# Nanobody design against a DUF3102 domain-containing protein

The target is a DUF3102 domain-containing protein from Acetobacteraceae.

Target sequence: MSRRLKLDAPPPPVLIEGDARVHALKAAKSEPQRAEEFVSEISRLWSRAQGAFLEIGQLLIRAKDVLPHGEYMAAVEAELPFSARTAYQLREAARWAMSGLVPMERLPGAYSTIYLLSTLEPPLLQEAEQDGLIRPELKRAELIEWRRRKGRGDDGRDERRARLDQLRRQRARLEEEIARLEAELEHP

Starting nanobody, numbered sequentially rather than by an antibody scheme: EVQLLESGGGEVQPGGSLRLSCAASGFTFSNYPMSWYRQAPGKQREWVSVIGIDGYAHYAESVKGRFTISRDNAKNTLYLQMSSLRAEDTAVYYCAKAKRSGLVFFNPGFLYWGQGTLVTVKP

Predicted complex (target, then binder):
């Protein structure tokens, strides 16, 4: 089943005046020549982009606080250019960054890495600090690999907790049954 | 100069409750995460709880569900509400603040400490 025919002879792309992306593509104010100059400028722009993601997260927190729940959800699901999952991660990264638990200057640049740090339970966060992971240069992949070596993964955590609770309930039921049988054997 | 003054310690029966306070001065209290540590006789000082500037709280597993950390920024005061106290909770409790260098609160060598307040849970 085909929902759309492909274009047969597209004209060359035309940049649209007024689009912020068009302005960014046309801006050539610096002309780096050396590796250190390229690294400096690229790093600066990267930092601004990541800061914008944290600002978005902060705004999402405020929107969730001031809007009726149904109105907030409708905006996230229908109006904004990202998923509810992305909105959640942006909020959690911003909240955790604002908490001050880790000084801002030590946080990774990428909001997604900040989010992953925020999912560490306190003992694991302490191990991450002791192992030198809490630094601005931390890459998301490095954190994922470090966590794998510690034997924990985000995807399995809720399932493991559910399984533990199930086993605890089974144990309690078995203990009740044992006690009942012991009492029956004492009083024929 | 940073000053942290703990109070509210005392003797209590097992299962009892106490509320610890930490009066802070010498810095903008509302701008810093704050934490509680404790040190039992003959043991190393251990982390108990931390609260972020926005009220986000974390707890050591041994005290989860029994202790509640809170802060009152208007009064420059940190609190620890302790409930369901056990003999192993007997310790000197310390209020702590990170030093200006931006060090993580989990590194005790980089914290300012109060004088401590003794909590004794009778056997």
């Amino acid at each position: 089943m085909s929902r759309r025919l492909k274009l047969d002879a597209p004209p060359p792309p035309v940049l649209i005046e007024g689009d912020a992306r068009v302005h960014a593509l046309k801006a050539a104010k610096s002309e780096p020549q050396r590796a250190e100059e390229f690294v400096s400028e690229i790093s600066r722009l990267w930092s601004r982009a990541q800061g914008a993601f944290l600002e978005i997260g902060q705004l999402l927190i405020r929107a969730k606080d001031v809007l009726p729940h149904g109105e907030y959800m409708a905006a996230v699901e229908a109006e904004l250019p990202f998923s509810a999952r992305t909105a959640y991660q942006l909020r959690e990264a911003a909240r955790w960054a604002m908490s001050g638990l880790v000084p801002m200057e030590r946080l990774p640049g990428a909001y997604s890495t900040i989010y992953l740090l925020s999912t560490l339970e306190p003992p694991l966060l302490q191990e991450a600090e002791q192992d030198g992971l809490i630094r601005p240069e931390l890459k998301r992949a490095e954190l994922i690999e470090w966590r794998r070596r510690k034997g924990r993964g985000d995807d399995g955590r809720d399932e493991r907790r559910a399984r533990l609770d199930q086993l605890r309930r089974q144990r309690a039921r078995l203990e009740e049954e044992i006690a009942r049988l012991e009492a029956e054997l004492e009083h024929p | 100069e940073v000053q942290l003054l703990e109070s509210g310690g005392g003797e209590v029966q097992p299962g009892g409750s106490l509320r610890l306070s930490c009066a802070a001065s010498g810095f903008t209290f509302s701008n810093y995460p704050m934490s509680w540590y404790r040190q039992a006789p003959g043991k190393q000082r251990e982390w108990v709880s931390v609260i972020g500037i926005d009220g986000y709280a974390h707890y050591a597993e041994s005290v989860k569900g029994r202790f509640t950390i809170s802060r009152d920024n208007a009064k420059n005061t940190l609190y620890l509400q302790m409930s369901s106290l056990r003999a192993e909770d007997t310790a000197v409790y310390y209020c702590a603040k990170a030093k200006r260098s931006g060090l993580v609160f989990f590194n005790p060598g980089f914290l300012y400490w109060g004088q401590g307040t003794l909590v004794t849970v009778k056997p």

All structures and binding outcomes here are computed predictions, not measurements.

## 1. What does G52->I + F106->Y do to the starting design?

The predicted effect is negative, so the starting design remains the reference. The binder's G52 in CDR2 only grazes target S99 and L101, while its F106 in CDR3 rests against target L125 and Q126. The mutant adds bulk at one position and a hydroxyl at the other, but it cannot be placed reliably, and neither replacement can be blamed alone.

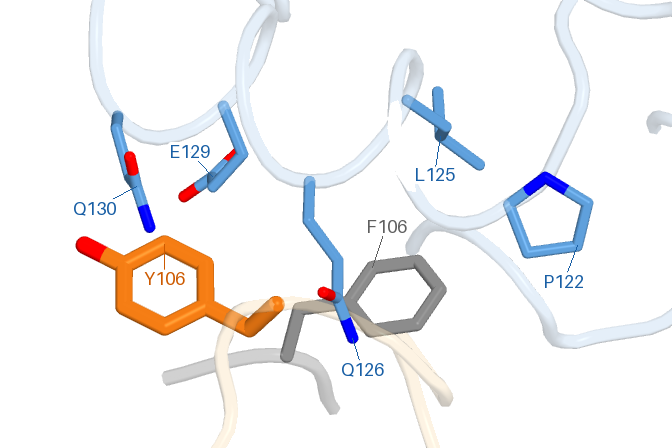
F106->Y beside target P122, L125, Q126, E129 and Q130, with the old side chain gray, the new one orange and target residues blue. The close-ups each come from a single predicted structure, whose polar contacts are dashed; some don't hold up in repeat predictions, and the text doesn't count them.

## 2. How does I53->T fare in CDR2?

It is predicted to bind worse and is dropped. Binder I53 hydrogen-bonds to target S99, backbone to backbone. Threonine could make the same bond, yet the mutant has no dependable binding mode, suggesting that the larger, nonpolar side chain helps seat this loop.

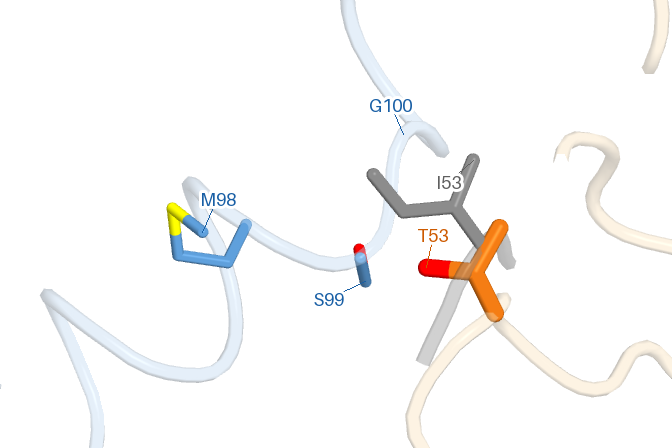
I53->T with target M98, S99 and G100.

## 3. What follows from V50->E?

The calculation disfavors it, and valine stays. V50 in the binder's CDR2 lies against target L101, a pairing of hydrophobic side chains. The mutant's placement is uncertain, but burying a charge against leucine would probably be costly.

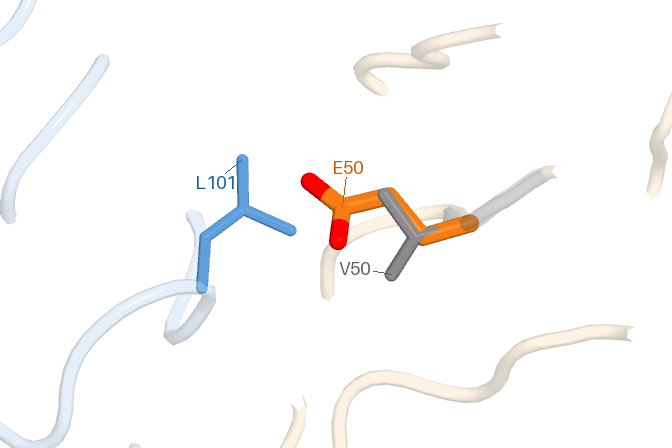
V50->E laid onto the earlier design's pose, beside target L101.

## 4. What happens with S101->G in CDR3?

The predicted effect is positive, and this mutant becomes the reference. Binder S101 only brushes target E105, whereas the glycine makes a backbone hydrogen bond to target R106. Glycine's conformational freedom may let the loop turn to make that bond.

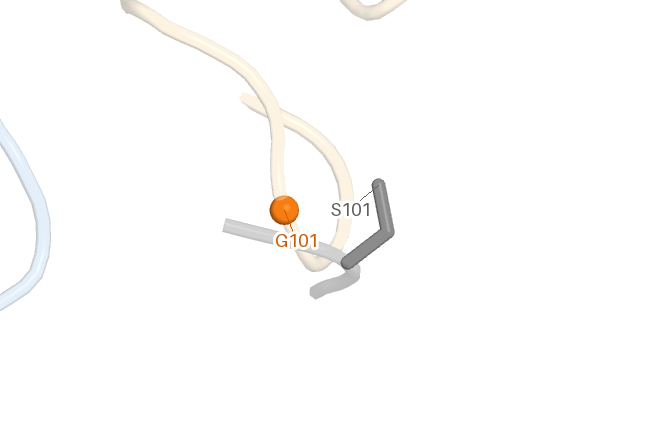
S101->G, with the old binder laid onto the new pose and no target residue close enough to draw.

## 5. How does G52->T compare with the reference?

It is predicted to bind far better and is carried forward. Threonine fits against target S99 and L101, which glycine hardly reached, so it probably fills a small gap. Elsewhere, binder F105 gains contact with target Q126, while binder P33 loses contact with target L101.

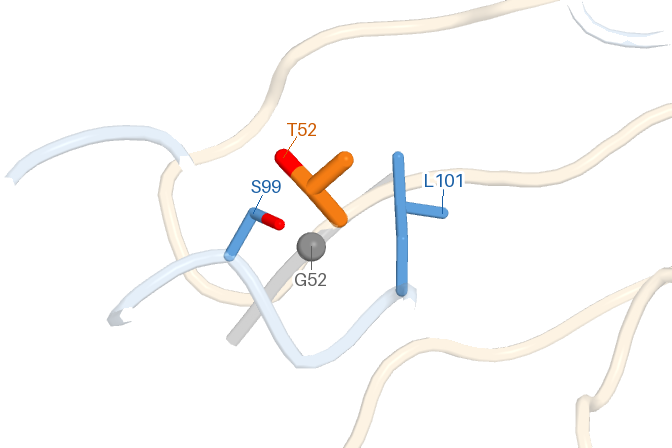
G52->T with target S99 and L101.

## 6. What is the effect of D54->N + A98->P?

The prediction is essentially unchanged, so neither replacement is kept. In CDR2, binder D54 skims target R95 and S99, while asparagine hydrogen-bonds to the backbone of that arginine. Binder position 98 has no lasting contact either way, and binder F106 loses its contact with target Q130. An added hydrogen bond need not improve the whole design.

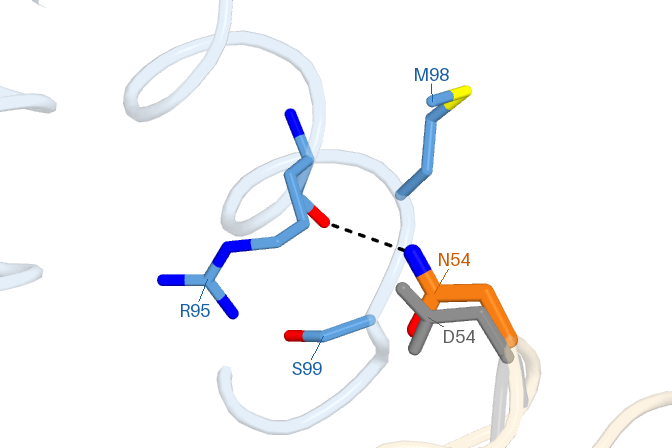
D54->N with target R95, M98 and S99.

## 7. How does CDR3 respond to F105->R + F106->V?

This mutant is strongly disfavored by the calculation and is discarded. Binder F105 sits against target L101, L125 and Q126, with a backbone hydrogen bond to Q126. Binder F106 covers target Q126, E129 and Q130. With both rings replaced, no reliable complex emerges. A charge near the two leucines may contribute, though the replacements are not separated.

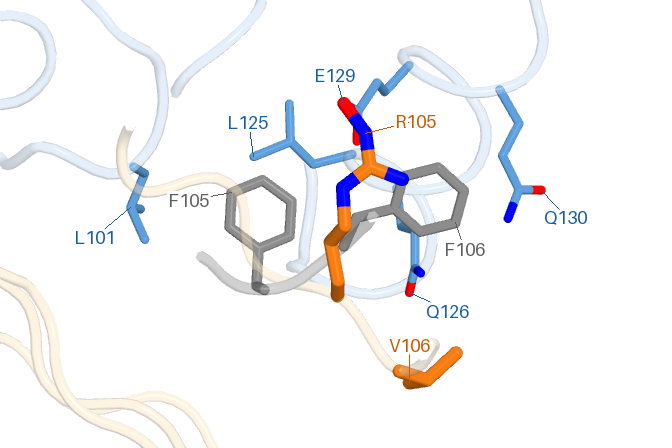
F105->R + F106->V with target L101, L125, Q126, E129 and Q130.

## 8. What comes of L103->D + N107->I?

The predicted effect is strongly negative, and the reference stands. In CDR3, binder L103 leans on target V102 and E129, while binder N107 has no persistent partner. The mutant cannot be positioned with confidence. Aspartate would trade hydrophobic contact for a negative charge near E129, a plausible penalty, but the new isoleucine could also disturb the loop.

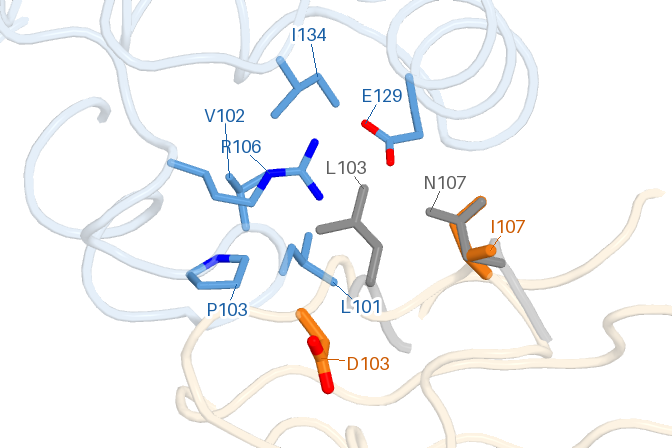
L103->D + N107->I laid onto the earlier design's pose, near target residues including V102, R106, E129 and I134.

## 9. Where does Y56->W + F105->Y lead?

The pair is predicted to bind far worse and is set aside. Binder position 56 in CDR2 touches target R95 with either ring. Tyrosine at binder position 105 keeps target L101 and L125 and adds P122, but loses both the contact and the backbone hydrogen bond with Q126. That loss may matter, as may tryptophan's extra bulk.

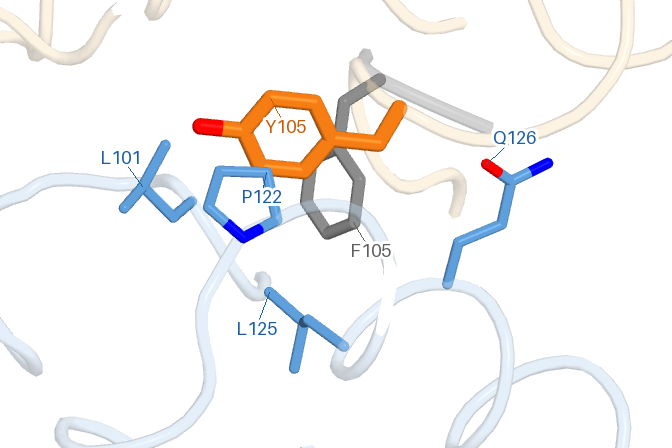
F105->Y with target L101, P122, L125 and Q126.

## 10. What does R100->N + F106->K change?

Predicted binding gets worse, so both CDR3 replacements are dropped. Binder R100 has a marginal contact with target E105, which asparagine lacks. Lysine forms a salt bridge with target E129, but gives up the ring's contacts with Q126 and Q130 and comes near the positive target R106. Repulsion may offset the bridge, and a new contact between binder L103 and target I134 does not rescue the mutant.

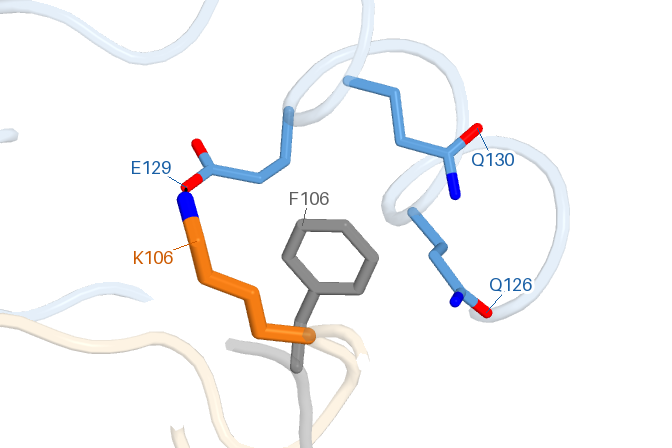
F106->K with target Q126, E129 and Q130.

## 11. How does D54->N + F106->G perform?

It is favored by the calculation and becomes the reference. Binder N54, whose amide can donate a hydrogen bond where aspartate cannot, bonds to the backbone of target R95 and nestles against M98 and S99. Binder G106 retains only glancing contact with target Q126 and E129. Since D54->N brought no gain in mutant 6, glycine may contribute by letting CDR3 settle, but neither replacement is tested alone.

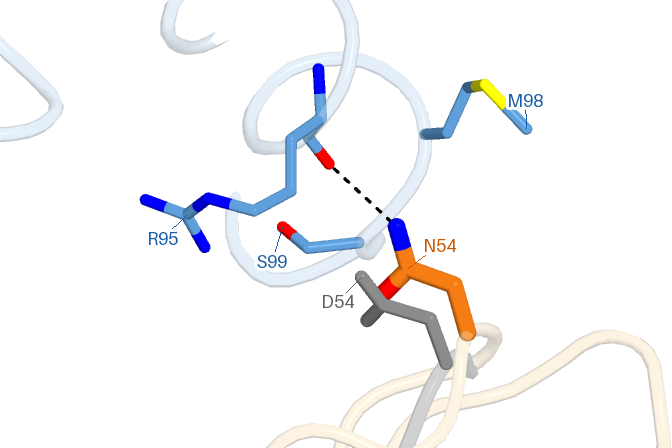
D54->N beside target R95, M98 and S99.

## 12. What does P33->T do in CDR1?

Its predicted effect is strongly negative, and proline stays. Binder P33 rests on target G100 and L101, whereas threonine hydrogen-bonds to the backbone of target S99 and G100. Proline's nonpolar ring, or the rigidity it gives the loop, seems to be worth more than those bonds.

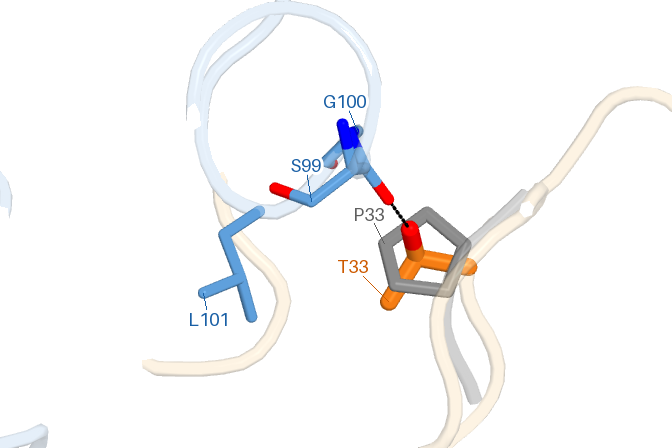
P33->T with target S99, G100 and L101.

## 13. What about A98->P on its own?

The calculation finds little difference, and alanine is retained. Neither residue at this CDR3 position holds a contact with the target. This makes it less likely that proline masked a benefit of D54->N in mutant 6.

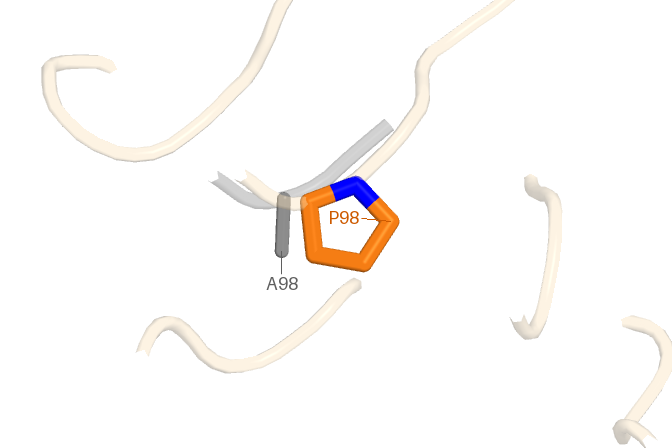
A98->P, with no target residue near enough to draw.

## 14. How does T52->N compare?

It is predicted to bind far worse, so threonine remains. Asparagine still meets target S99 and L101, but binder N54 loses contact with target S99, and binder Y56 with target R95. The longer, more polar side chain probably shifts its CDR2 neighbours.

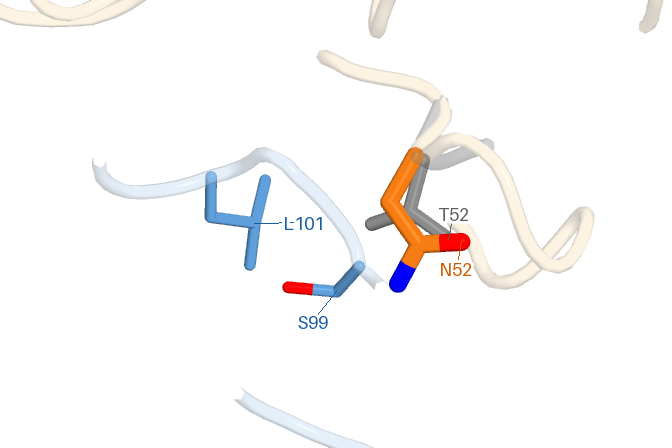
T52->N with target S99 and L101, the old binder laid onto the new pose.

## 15. What results from N31->S?

The predicted effect is about neutral, and the reference is unchanged. This CDR1 position makes no sustained target contact as either asparagine or serine, which fits its tolerance of a mild polar swap.

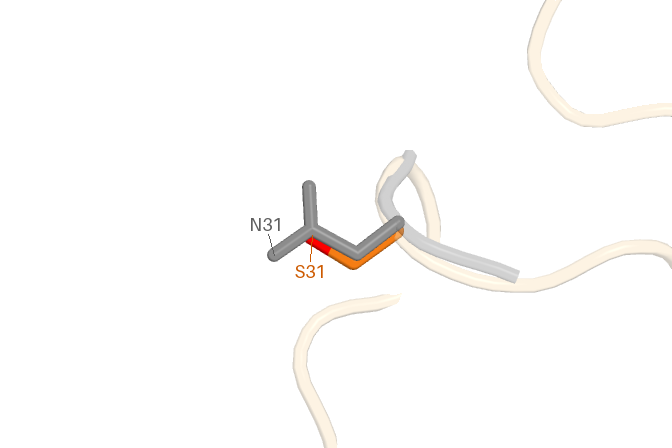
N31->S, with no target residue within drawing range.

## 16. What happens with N54->Y + G101->W?

The calculation strongly disfavors the pair, and neither is adopted. In the reference, binder N54 engages target R95, M98 and S99, while the backbone of binder G101 bonds to target R106. The mutant yields no trustworthy arrangement. Large aromatic rings may crowd either site, or both.

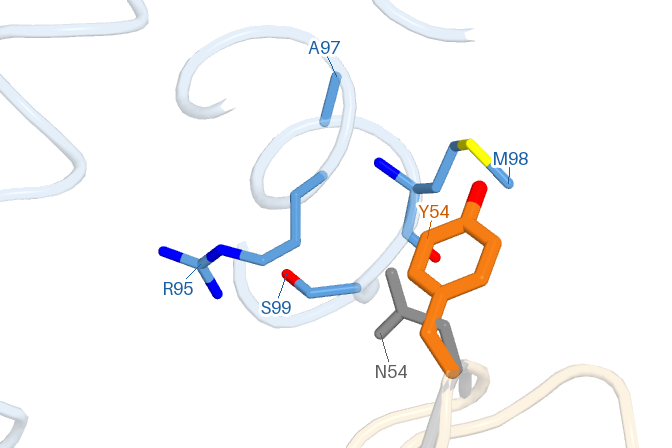
N54->Y laid onto the earlier design's pose, with target R95, A97, M98 and S99.

## 17. How does G101->I fare?

Predicted binding is far worse, and glycine stays. Isoleucine touches target G100, but the backbone hydrogen bond to target R106 disappears, as does the contact between binder V50 and target L101. Together with the serine comparison, this suggests that the loop works best without a side chain here.

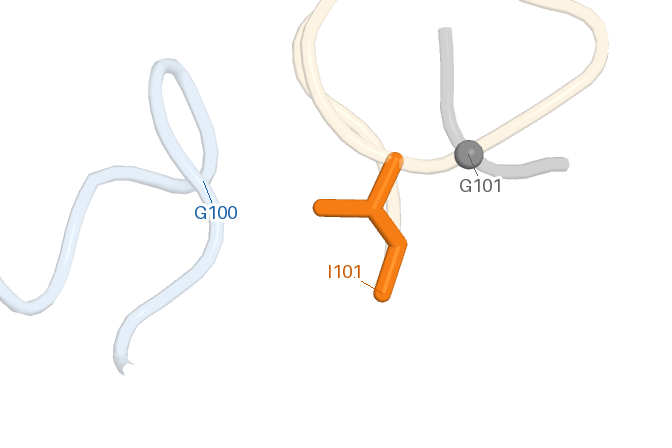
G101->I beside target G100, the old binder laid onto the new pose.

## 18. What is the effect of F105->I + F110->D?

The mutant is predicted to bind better, and both CDR3 replacements are kept. Binder F105 contacts target L101, P122, L125 and Q126, whereas isoleucine keeps only P122 and loses the backbone hydrogen bond to Q126. However, binder L103 now reaches target L125, and the backbone of binder G106 bonds to target Q126, suggesting a better-seated loop. Binder F110 has no stable contact, while D110 lies near the like-charged target E129, which does not explain a gain. Neither replacement can be credited alone.

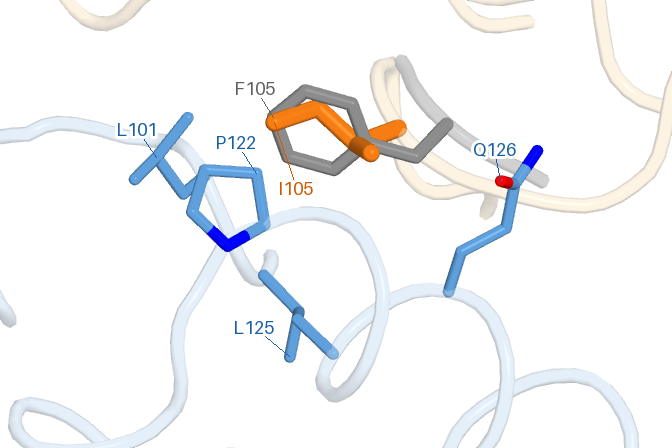
F105->I with target L101, P122, L125 and Q126.

## The resulting design and what the target wants

Mutant 18 is the best design overall and is predicted to bind far better than the start. It carries G52->T + D54->N + S101->G + F105->I + F106->G + F110->D.

Final sequence: EVQLLESGGGEVQPGGSLRLSCAASGFTFSNYPMSWYRQAPGKQREWVSVITINGYAHYAESVKGRFTISRDNAKNTLYLQMSSLRAEDTAVYYCAKAKRGGLVIGNPGDLYWGQGTLVTVKP

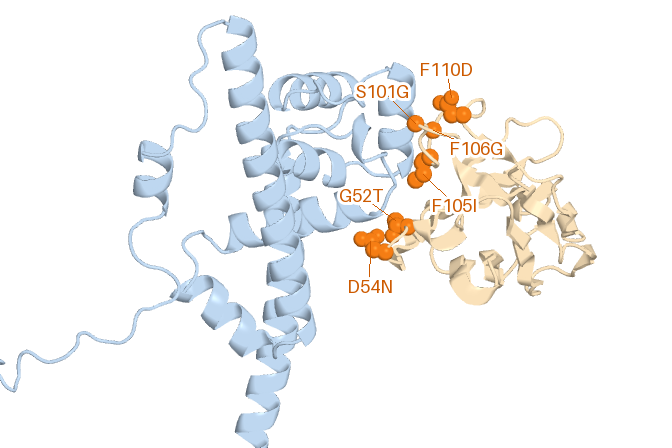
The whole final complex, with the target pale blue, the binder pale orange and side chains that differ from the start as orange spheres.

The predictions favor a close fit around the target's R95 to L101 stretch. On the binder, that means proline at 33 against target G100, nonpolar V50 and compact T52 against target L101, and isoleucine at 53, bonded through its backbone to target S99. Binder N54 and Y56 add hydrogen bonds to target R95.

In CDR3, the favored design mixes glycines with aliphatic side chains. Binder G101 and G106 offer backbone hydrogen bonds to target R106 and Q126, respectively. Binder L103 lies among target V102, L125, E129 and I134, while binder I105 and framework W47 meet target P122.

The calculations disfavor glutamate at binder position 50, threonine at 33 or 53, asparagine at 52 and bulk at 101. Less certainly, since the evidence comes from paired replacements, they also argue against charges at 103, 105 and 106 and added bulk at 54 and 56. Overall, they favor replacements that preserve the fit of neighbouring residues over those that simply add a polar bond.